# Nanobody replacements against bacterial 30S ribosomal protein S13

Target, 30S ribosomal protein S13: MGAPPVLTLAERQAALIKATAARQERARVKEQIKKGVIPLNEVLESQSPAILKMRVKALLEAIPGVGVMRAATIMERIGISEKRRVKGLGAQQLAALKSEFGVNS

Starting nanobody, numbered sequentially along the chain: QVQLVESGGGLVQAEGSLRLSCLVSGDVPDIKSMGWYRQAPGKQREFVARIYVIGFTRYADSVRGRFTISKDNSKKTLYLQMGSLQPEDTAVYYCRLTARRSYWGQGTQVTVSS

The predicted pose of the binder on its target:
């Protein structure tokens, strides 16, 4: 009788697929920022759950010419904590980041 | 020459659905993104949705959850699936392709009656 519940196994498989897709999306977006194809401002406006969970530090460090030191300096000046995720940015912090890296129409 | 040709517009009742298509003819090197914009009478053209080559999408808040942008690279076609349409969605819808420069279509009229 004791076969595992089908819904539980299906839920595990769906979660793994979802987590893998989210990780791939984050990696692809960082690559596009590094290449200059997707500007930071577009990423900051995303409503994707995968993107909203990204660390702001990781996004800044993906920008060409913005390394660990420069990202840290910008974040300290604006008042963004090292562990801050995109979803946790306040309106003033978001505006300051957009001003720092320009506006895209 | 590069041309963008929209189709699929028309008259639909509120809560209805439409699917817009945008066919890209000609070759465009280094495409960055494609998207949809709309302009209602007397208003400025506004962003609706955008999709990047890698599939990253962005939507205007007013259409989030109701519209879906997608592309079919083999057919060189951009789509906008519009659901739960409201009279406020009435506008001319324009396809845009962004590469080294932007290309615009001529637009397709969407009219949503109450």
């Amino acid at each position: 009788m004791g076969a595992p519940p089908v819904l539980t196994l299906a839920e595990r498989q769906a979660a793994l697929i979802k987590a893998t897709a989210a990780r791939q999306e984050r990696a692809r977006v960082k690559e596009q920022i590094k290449k200059g194809v997707i500007p930071l401002n577009e990423v900051l406006e995303s409503q994707s759950p995968a993107i909203l969970k990204m660390r702001v530090k990781a996004l800044l460090e993906a920008i060409p010419g913005v390394g660990v030191m420069r990202a840290a300096t910008i974040m300290e000046r604006i008042g963004i904590s090292e562990k801050r995720r995109v979803k946790g940015l306040g309106a003033q912090q978001l505006a300051a980041l957009k001003s720092e890296f320009g506006v895209n129409s | 020459q590069v041309q963008l040709v929209e189709s699929g517009g028309g008259l639909v009742q509120a809560e209805g659905s439409l699917r817009l298509s945008c066919l890209v003819s000609g070759d465009v090197p280094d495409i960055k993104s494609m998207g949809w914009y709309r302009q209602a009478p007397g208003k400025q053209r506004e962003f609706v949705a955008r999709i990047y080559v890698i599939g990253f999408t962005r939507y205007a808040d007013s259409v989030r959850g109701r519209f879906t942008i997608s592309k079919d690279n083999s057919k060189k076609t951009l789509y906008l699936q519009m659901g739960s349409l409201q009279p406020e969605d009435t506008a001319v819808y324009y396809c845009r392709l962004t590469a080294r420069r932007s290309y615009w279509g001529q637009g397709t009229q969407v009219t949503v009656s109450s």

All structures and binding changes were computed from predicted interfaces, and none was measured.

## Trial 1: M34L and F56L

M34L replaced a nanobody CDR1 residue with no consistent target contact, and F56L a CDR2 ring lying against target V29, I38 and S46. The modelled interaction became weaker, so the starting design remained the template, the best design so far. The variant could not be placed reliably. Leucine may have covered this largely nonpolar patch less fully, although the two effects were not separable.

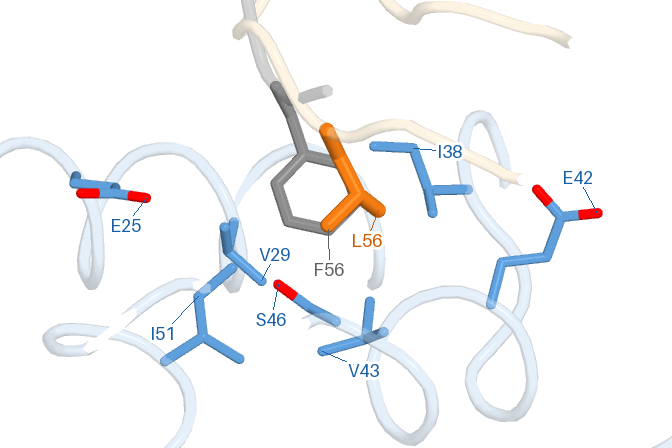
F56L near target V29, I38 and S46, with the old side chain gray, the new one orange and target residues blue. Throughout, dashed lines are the polar contacts of just the one model drawn; some don't hold up in repeat predictions, and the text doesn't count them.

## Trial 2: R50K and I54N

In CDR2, R50K altered a salt-bridge partner of target E42, and I54N a side chain resting on target R28, V29 and Q32. The modelled interaction weakened sharply, with no dependable pose. Lysine kept the charge but lacked arginine's reach and forked hydrogen-bonding group, while asparagine probably suited V29 poorly.

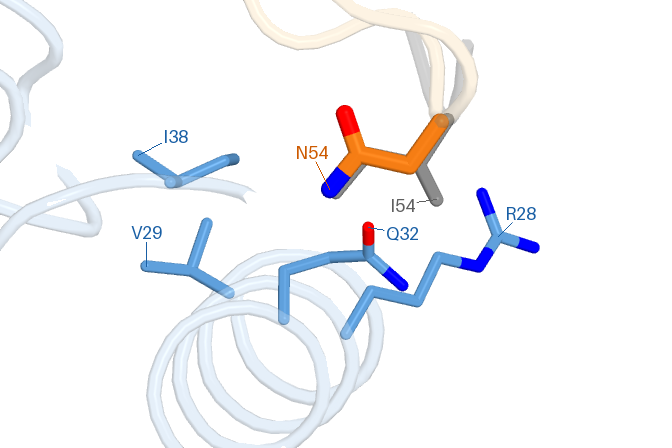
I54N, overlaid on the template's pose, beside target R28, V29 and Q32.

## Trial 3: I54L and F56H

I54L and F56H changed the two nanobody residues that shared contact with target V29. A much weaker modelled interaction followed, and the binding geometry was uncertain. Leucine branches differently from isoleucine, and histidine is smaller and more polar than phenylalanine, so either could have loosened the fit.

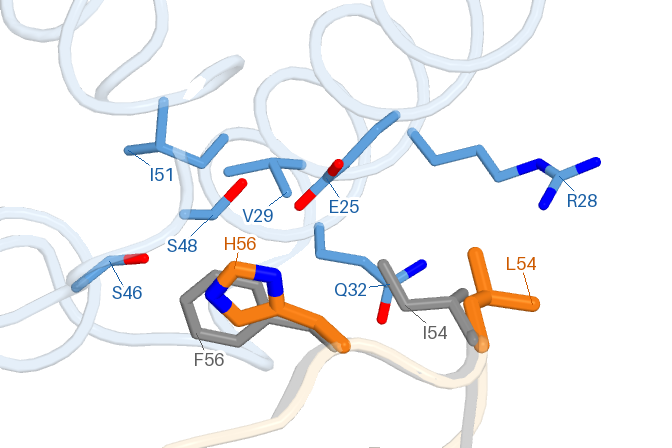
I54L and F56H, overlaid on the template's pose, near target R28, V29, Q32 and S46.

## Trial 4: F56L, R58E and R96P

F56L was combined with R58E, at a CDR2 arginine that paired with target E42 and touched E45, and with R96P, at a CDR3 residue grazing target S105. The modelled interaction was far weaker, and no reliable complex emerged. Repulsion between the new glutamate and the two target glutamates was a likely contributor. Proline may also have distorted the nanobody backbone.

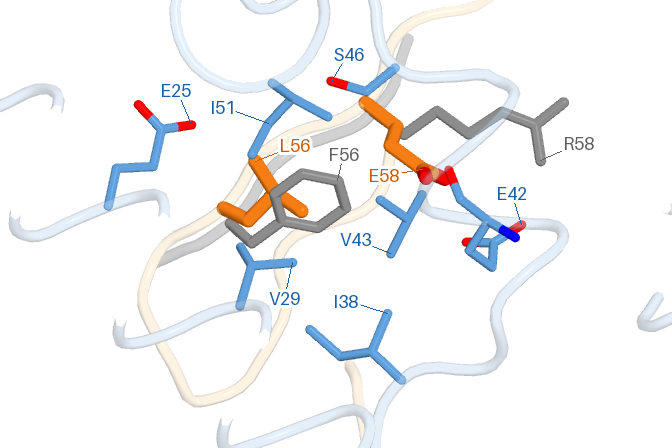
F56L and R58E, overlaid on the template's pose, near target I38, E42 and S46.

## Trial 5: K32L and R50Y

K32L replaced a CDR1 lysine lying against target V37, and R50Y the arginine paired with target E42. This pair weakened the modelled interaction greatly and left the pose unresolved. Leucine was chemically reasonable beside a valine, which made the loss of the positive charge at 50 the likelier cause.

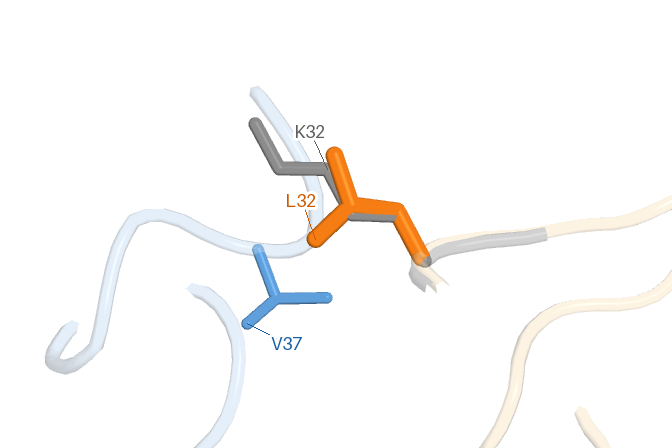
K32L, overlaid on the template's pose, beside target V37.

## Trial 6: Y52V and F56Y

Y52V replaced a CDR2 tyrosine that touched target I38 and hydrogen-bonded to E42, while F56Y added a hydroxyl to the ring near target V29, I38 and S46. The modelled interaction became much weaker, without a trustworthy pose. Valine could supply neither the tyrosine's broad face nor its hydrogen bond, and the hydroxyl at 56 may have been costly to bury.

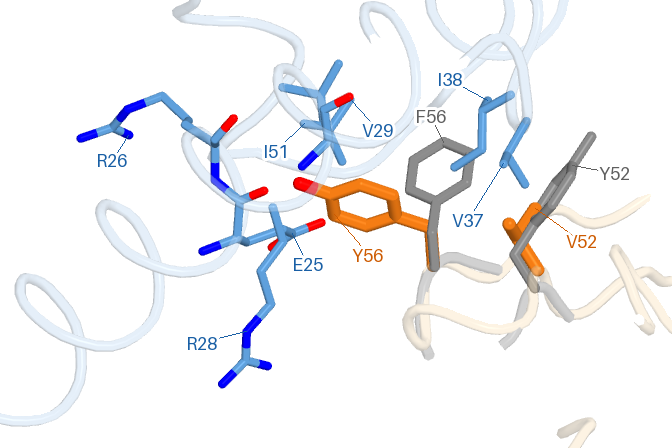
Y52V and F56Y, overlaid on the template's pose, near target V29, V37 and I38.

## Trial 7: R50N and Y52L

R50N and Y52L changed two nanobody residues that bonded to target E42, through a salt bridge and a hydrogen bond respectively. The result was a far weaker modelled interaction with no credible placement. Short, neutral asparagine and nonpolar leucine probably left that carboxylate without adequate partners.

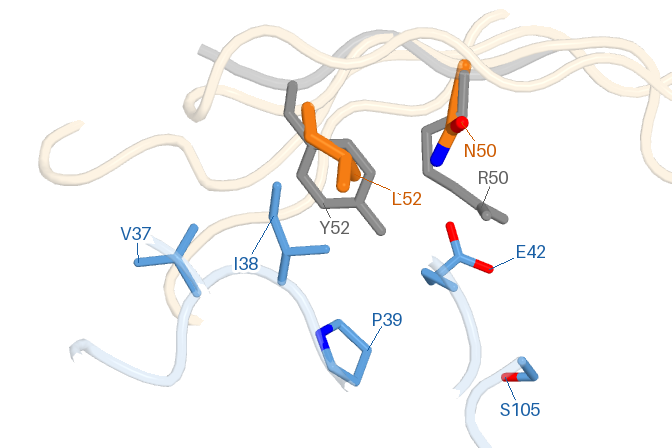
R50N and Y52L, overlaid on the template's pose, near target I38, E42 and S105.

## Trial 8: K32Q and R58Y

K32Q replaced the lysine touching target V37, and R58Y the arginine that formed a salt bridge with target E42 and lay along E45. The modelled interaction grew stronger, and the variant became the template.

Nanobody Q32 still touched V37. Y58 lay against both glutamates and hydrogen-bonded to E45, while nanobody F56 gained contact with target V43 and lost V29. The salt bridge from 58 was thus dispensable, perhaps because a ring covered the glutamates' carbon chains while R50 still supplied a charge. Neither replacement could be credited alone.

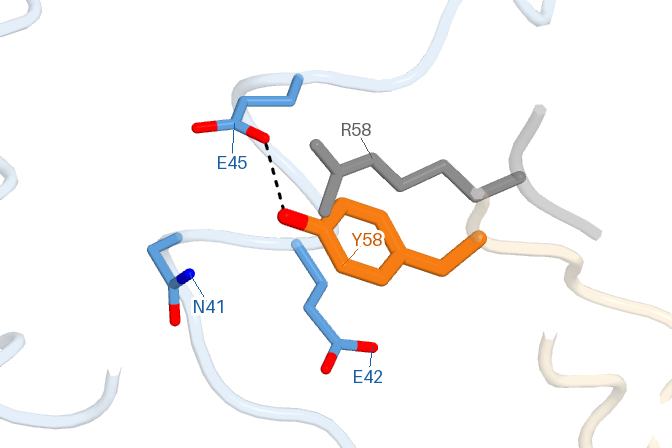
R58Y beside target N41, E42 and E45.

## Trial 9: I54L and Y58S

I54L altered the isoleucine contacting target R28, V29, Q32 and now I38, and Y58S removed the ring against target E42 and E45. The modelled interaction fell off steeply, and the pose became unreliable. Serine kept a hydroxyl but was probably too short to cover the glutamates. Leucine at 54, also present in trial 3, may have added to the loss.

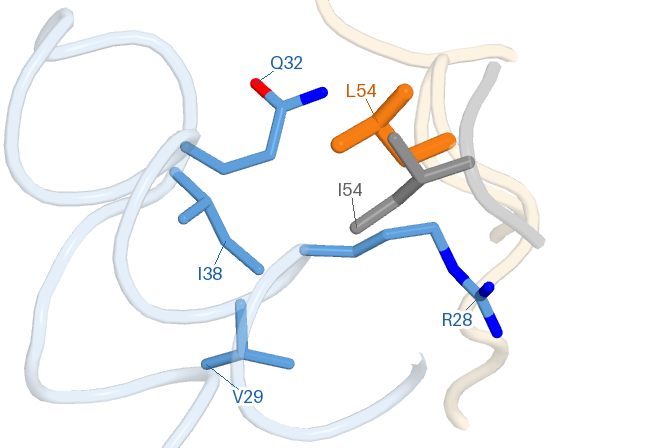
I54L among target R28, V29, Q32 and I38.

## Trial 10: F56L and Y58F

F56L replaced a ring now touching target I38, E42, V43 and S46, and Y58F removed the hydroxyl bonded to target E45. Together they strengthened the modelled interaction, and both were carried into the template.

F58 still lay against E42 and E45, suggesting that the ring mattered more than its hydrogen bond. L56 touched only target V43. With fewer contacts, the gain had no clear structural explanation, but leucine at 56 was evidently tolerated in this setting.

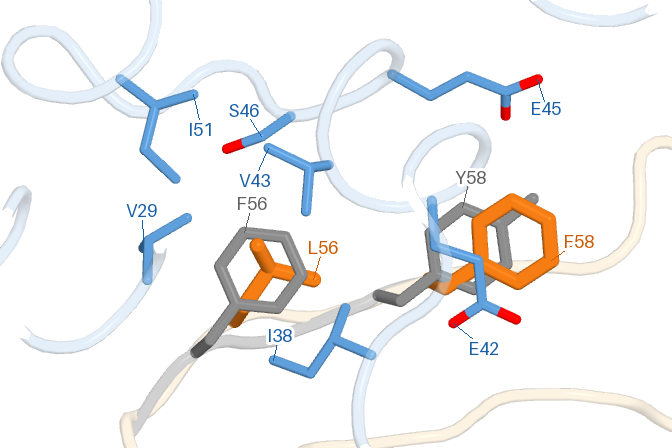
F56L and Y58F near target I38, E42, V43, E45 and S46.

## Trial 11: Y52S and F58Q

Y52S replaced the tyrosine that covered target V37 and I38 and bonded to E42, and F58Q the ring against target E42 and E45. The modelled interaction was much weaker, and the nanobody could not be positioned with confidence. Both new side chains could form hydrogen bonds, but that apparently did not make up for two lost aromatic surfaces.

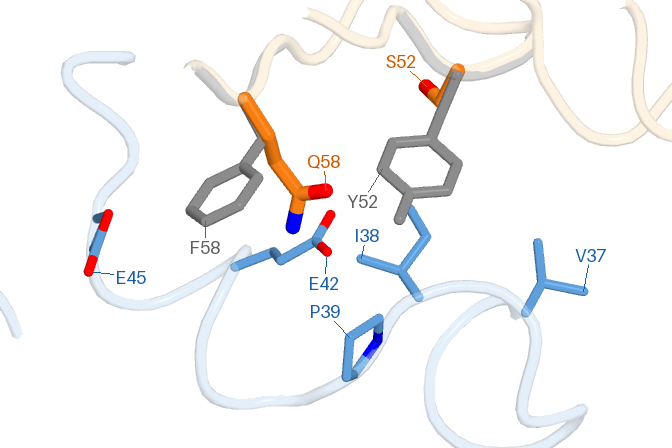
Y52S and F58Q, overlaid on the template's pose, near target V37, I38, E42 and E45.

## Trial 12: Y52K and L56G

Y52K put a positive charge in place of the tyrosine contacting target V37, I38 and E42, and L56G removed the side chain touching target V43. A large weakening of the modelled interaction followed, with an uncertain pose. Lysine could in principle have paired with E42, but it probably covered the nonpolar loop residues poorly, and glycine offered V43 no side chain.

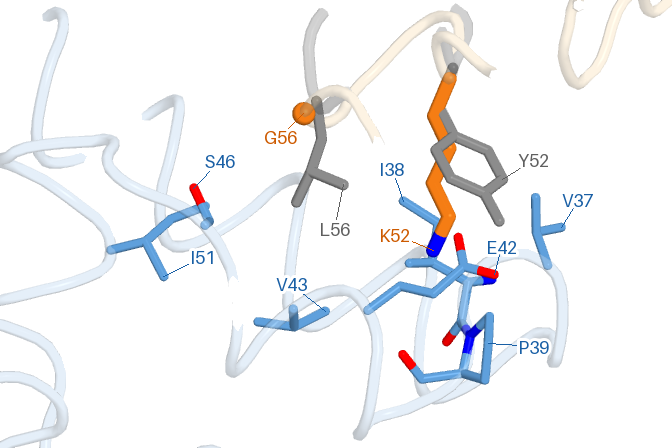
Y52K and L56G, overlaid on the template's pose, near target V37, I38, E42 and V43.

## Trial 13: Q32F, Y52I and F58R

Q32F replaced the nanobody glutamine beside target V37, Y52I the tyrosine bonded to target E42, and F58R the ring along target E42 and E45. The modelled interaction weakened greatly, and no convincing pose was obtained. Arginine at 58 had been workable in the starting design, so the lost tyrosine or the added bulk at 32 seemed more likely to explain so large a decline.

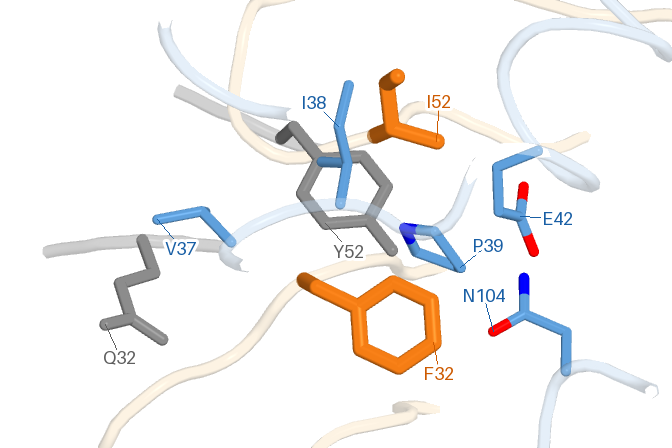
Q32F and Y52I near target V37, I38 and E42.

## Trial 14: Q32K, M34L and L56F

Q32K restored the nanobody's lysine beside target V37, M34L changed a residue without consistent target contact, and L56F restored the ring where leucine had touched only target V43. The modelled interaction became stronger, and all three replacements entered the template.

F56 reached target I38, E42, V43, S46 and I51, whereas K32 only brushed V37 and L34 made no lasting contact. The broader coverage by phenylalanine was the most plausible reason, though an indirect effect of the CDR1 changes remained possible.

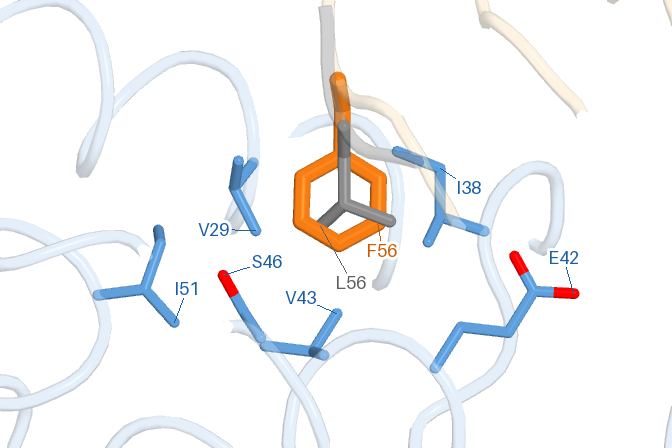
L56F among target I38, E42, V43, S46 and I51.

## Trial 15: I54V and F56L

I54V shortened the side chain against target R28, V29, Q32 and I38, and F56L replaced the ring spanning target I38, E42, V43, S46 and I51. The modelled interaction became far weaker, with no reliable pose. Because L56 had been tolerated alongside I54 in trial 10, the valine, or shrinking both neighbors at once, probably left too little nonpolar contact.

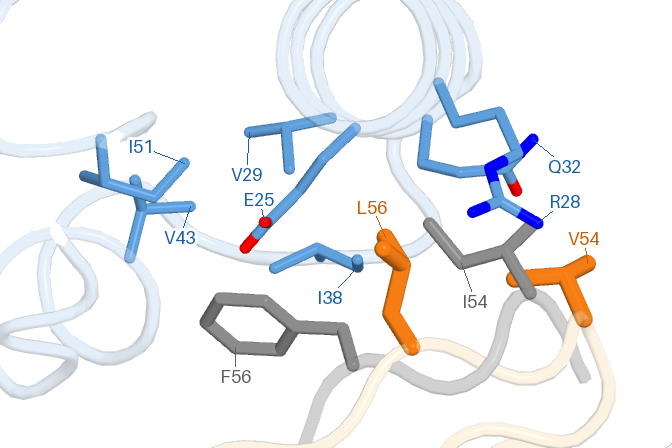
I54V and F56L near target R28, V29, Q32, I38, V43 and I51.

## Trial 16: Y52F, F56E and F58T

Y52F removed the hydroxyl bonded to target E42, F56E replaced the ring reaching target I38, V43 and I51, and F58T the ring against target E42 and E45. These left the modelled interaction much weaker and the pose in doubt. A carboxylate among nonpolar residues and close to E42 was probably unfavorable. The accompanying changes obscured the value of the Y52 hydroxyl itself.

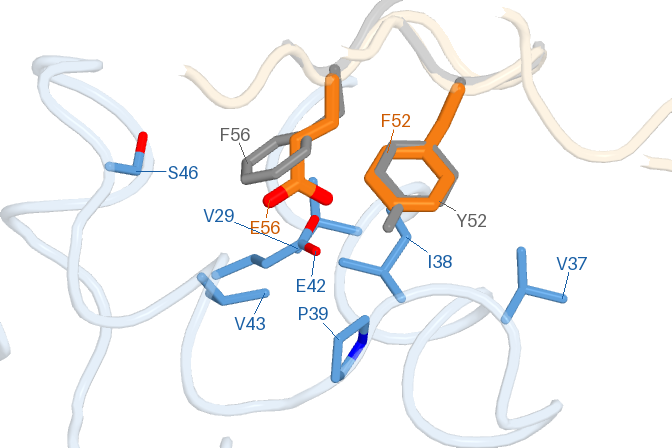
Y52F and F56E, overlaid on the template's pose, near target V37, I38, E42 and V43.

## Trial 17: Y52P, I54S and F58E

Y52P replaced the tyrosine on target V37, I38 and E42, I54S the isoleucine on target R28, V29, Q32 and I38, and F58E the ring on target E42 and E45. The modelled interaction weakened severely, and no dependable complex was predicted. Lost nonpolar surface, a proline-constrained CDR2 and repulsion between glutamates could each have contributed.

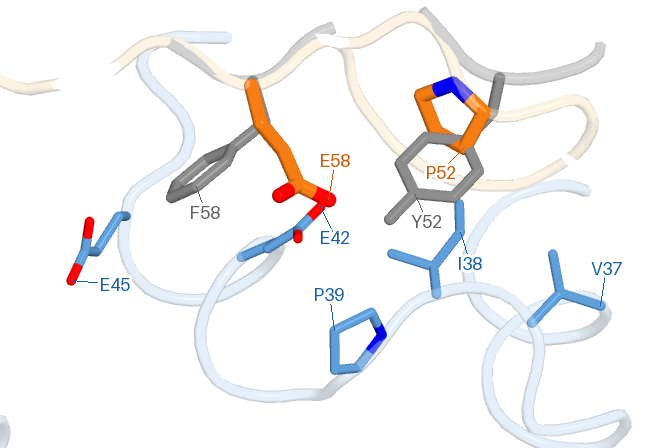
Y52P and F58E, overlaid on the template's pose, near target V37, I38, E42 and E45.

## Final design

The best design was the template from trial 14: QVQLVESGGGLVQAEGSLRLSCLVSGDVPDIKSLGWYRQAPGKQREFVARIYVIGFTFYADSVRGRFTISKDNSKKTLYLQMGSLQPEDTAVYYCRLTARRSYWGQGTQVTVSS

It differed from the start only by M34L and R58F, yet its modelled interaction was far stronger, and its interface was predicted with confidence.

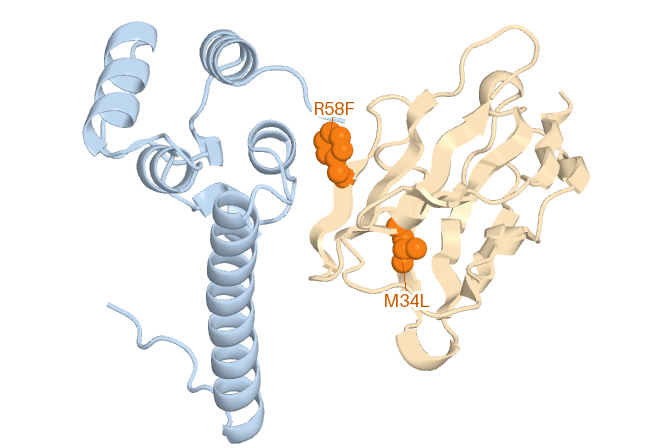
The final complex, with the target pale blue, the nanobody pale orange and the side chains that differ from the start as orange spheres.

## What the predictions favored against S13

The predictions favored a CDR2 that combined nonpolar coverage with polar partners for target E42. Nanobody R50 formed a salt bridge with E42 and a hydrogen bond to the backbone of target S105. Y52 also bonded to E42 while covering target V37 and I38, and I54 fitted against target R28, V29, Q32 and I38. Every variant altered at 50, 52 or 54 had a much weaker modelled interaction, although none of these replacements was tried alone.

Position 56 favored a hydrophobic side chain, with phenylalanine reaching target I38, V43 and I51 and leucine tolerated in only one setting. Position 58 favored an aromatic ring along target E42 and E45, with no need for a hydroxyl or charge. In the framework, R64 formed a salt bridge with E45, while D61 placed a like charge near it. Nanobody positions 32 and 34 made little direct contact.

The predictions argued against acidic residues at 56 or 58, small or polar substitutes for the contacting rings, reshaping I54, and removing the bonds from R50 and Y52 to target E42.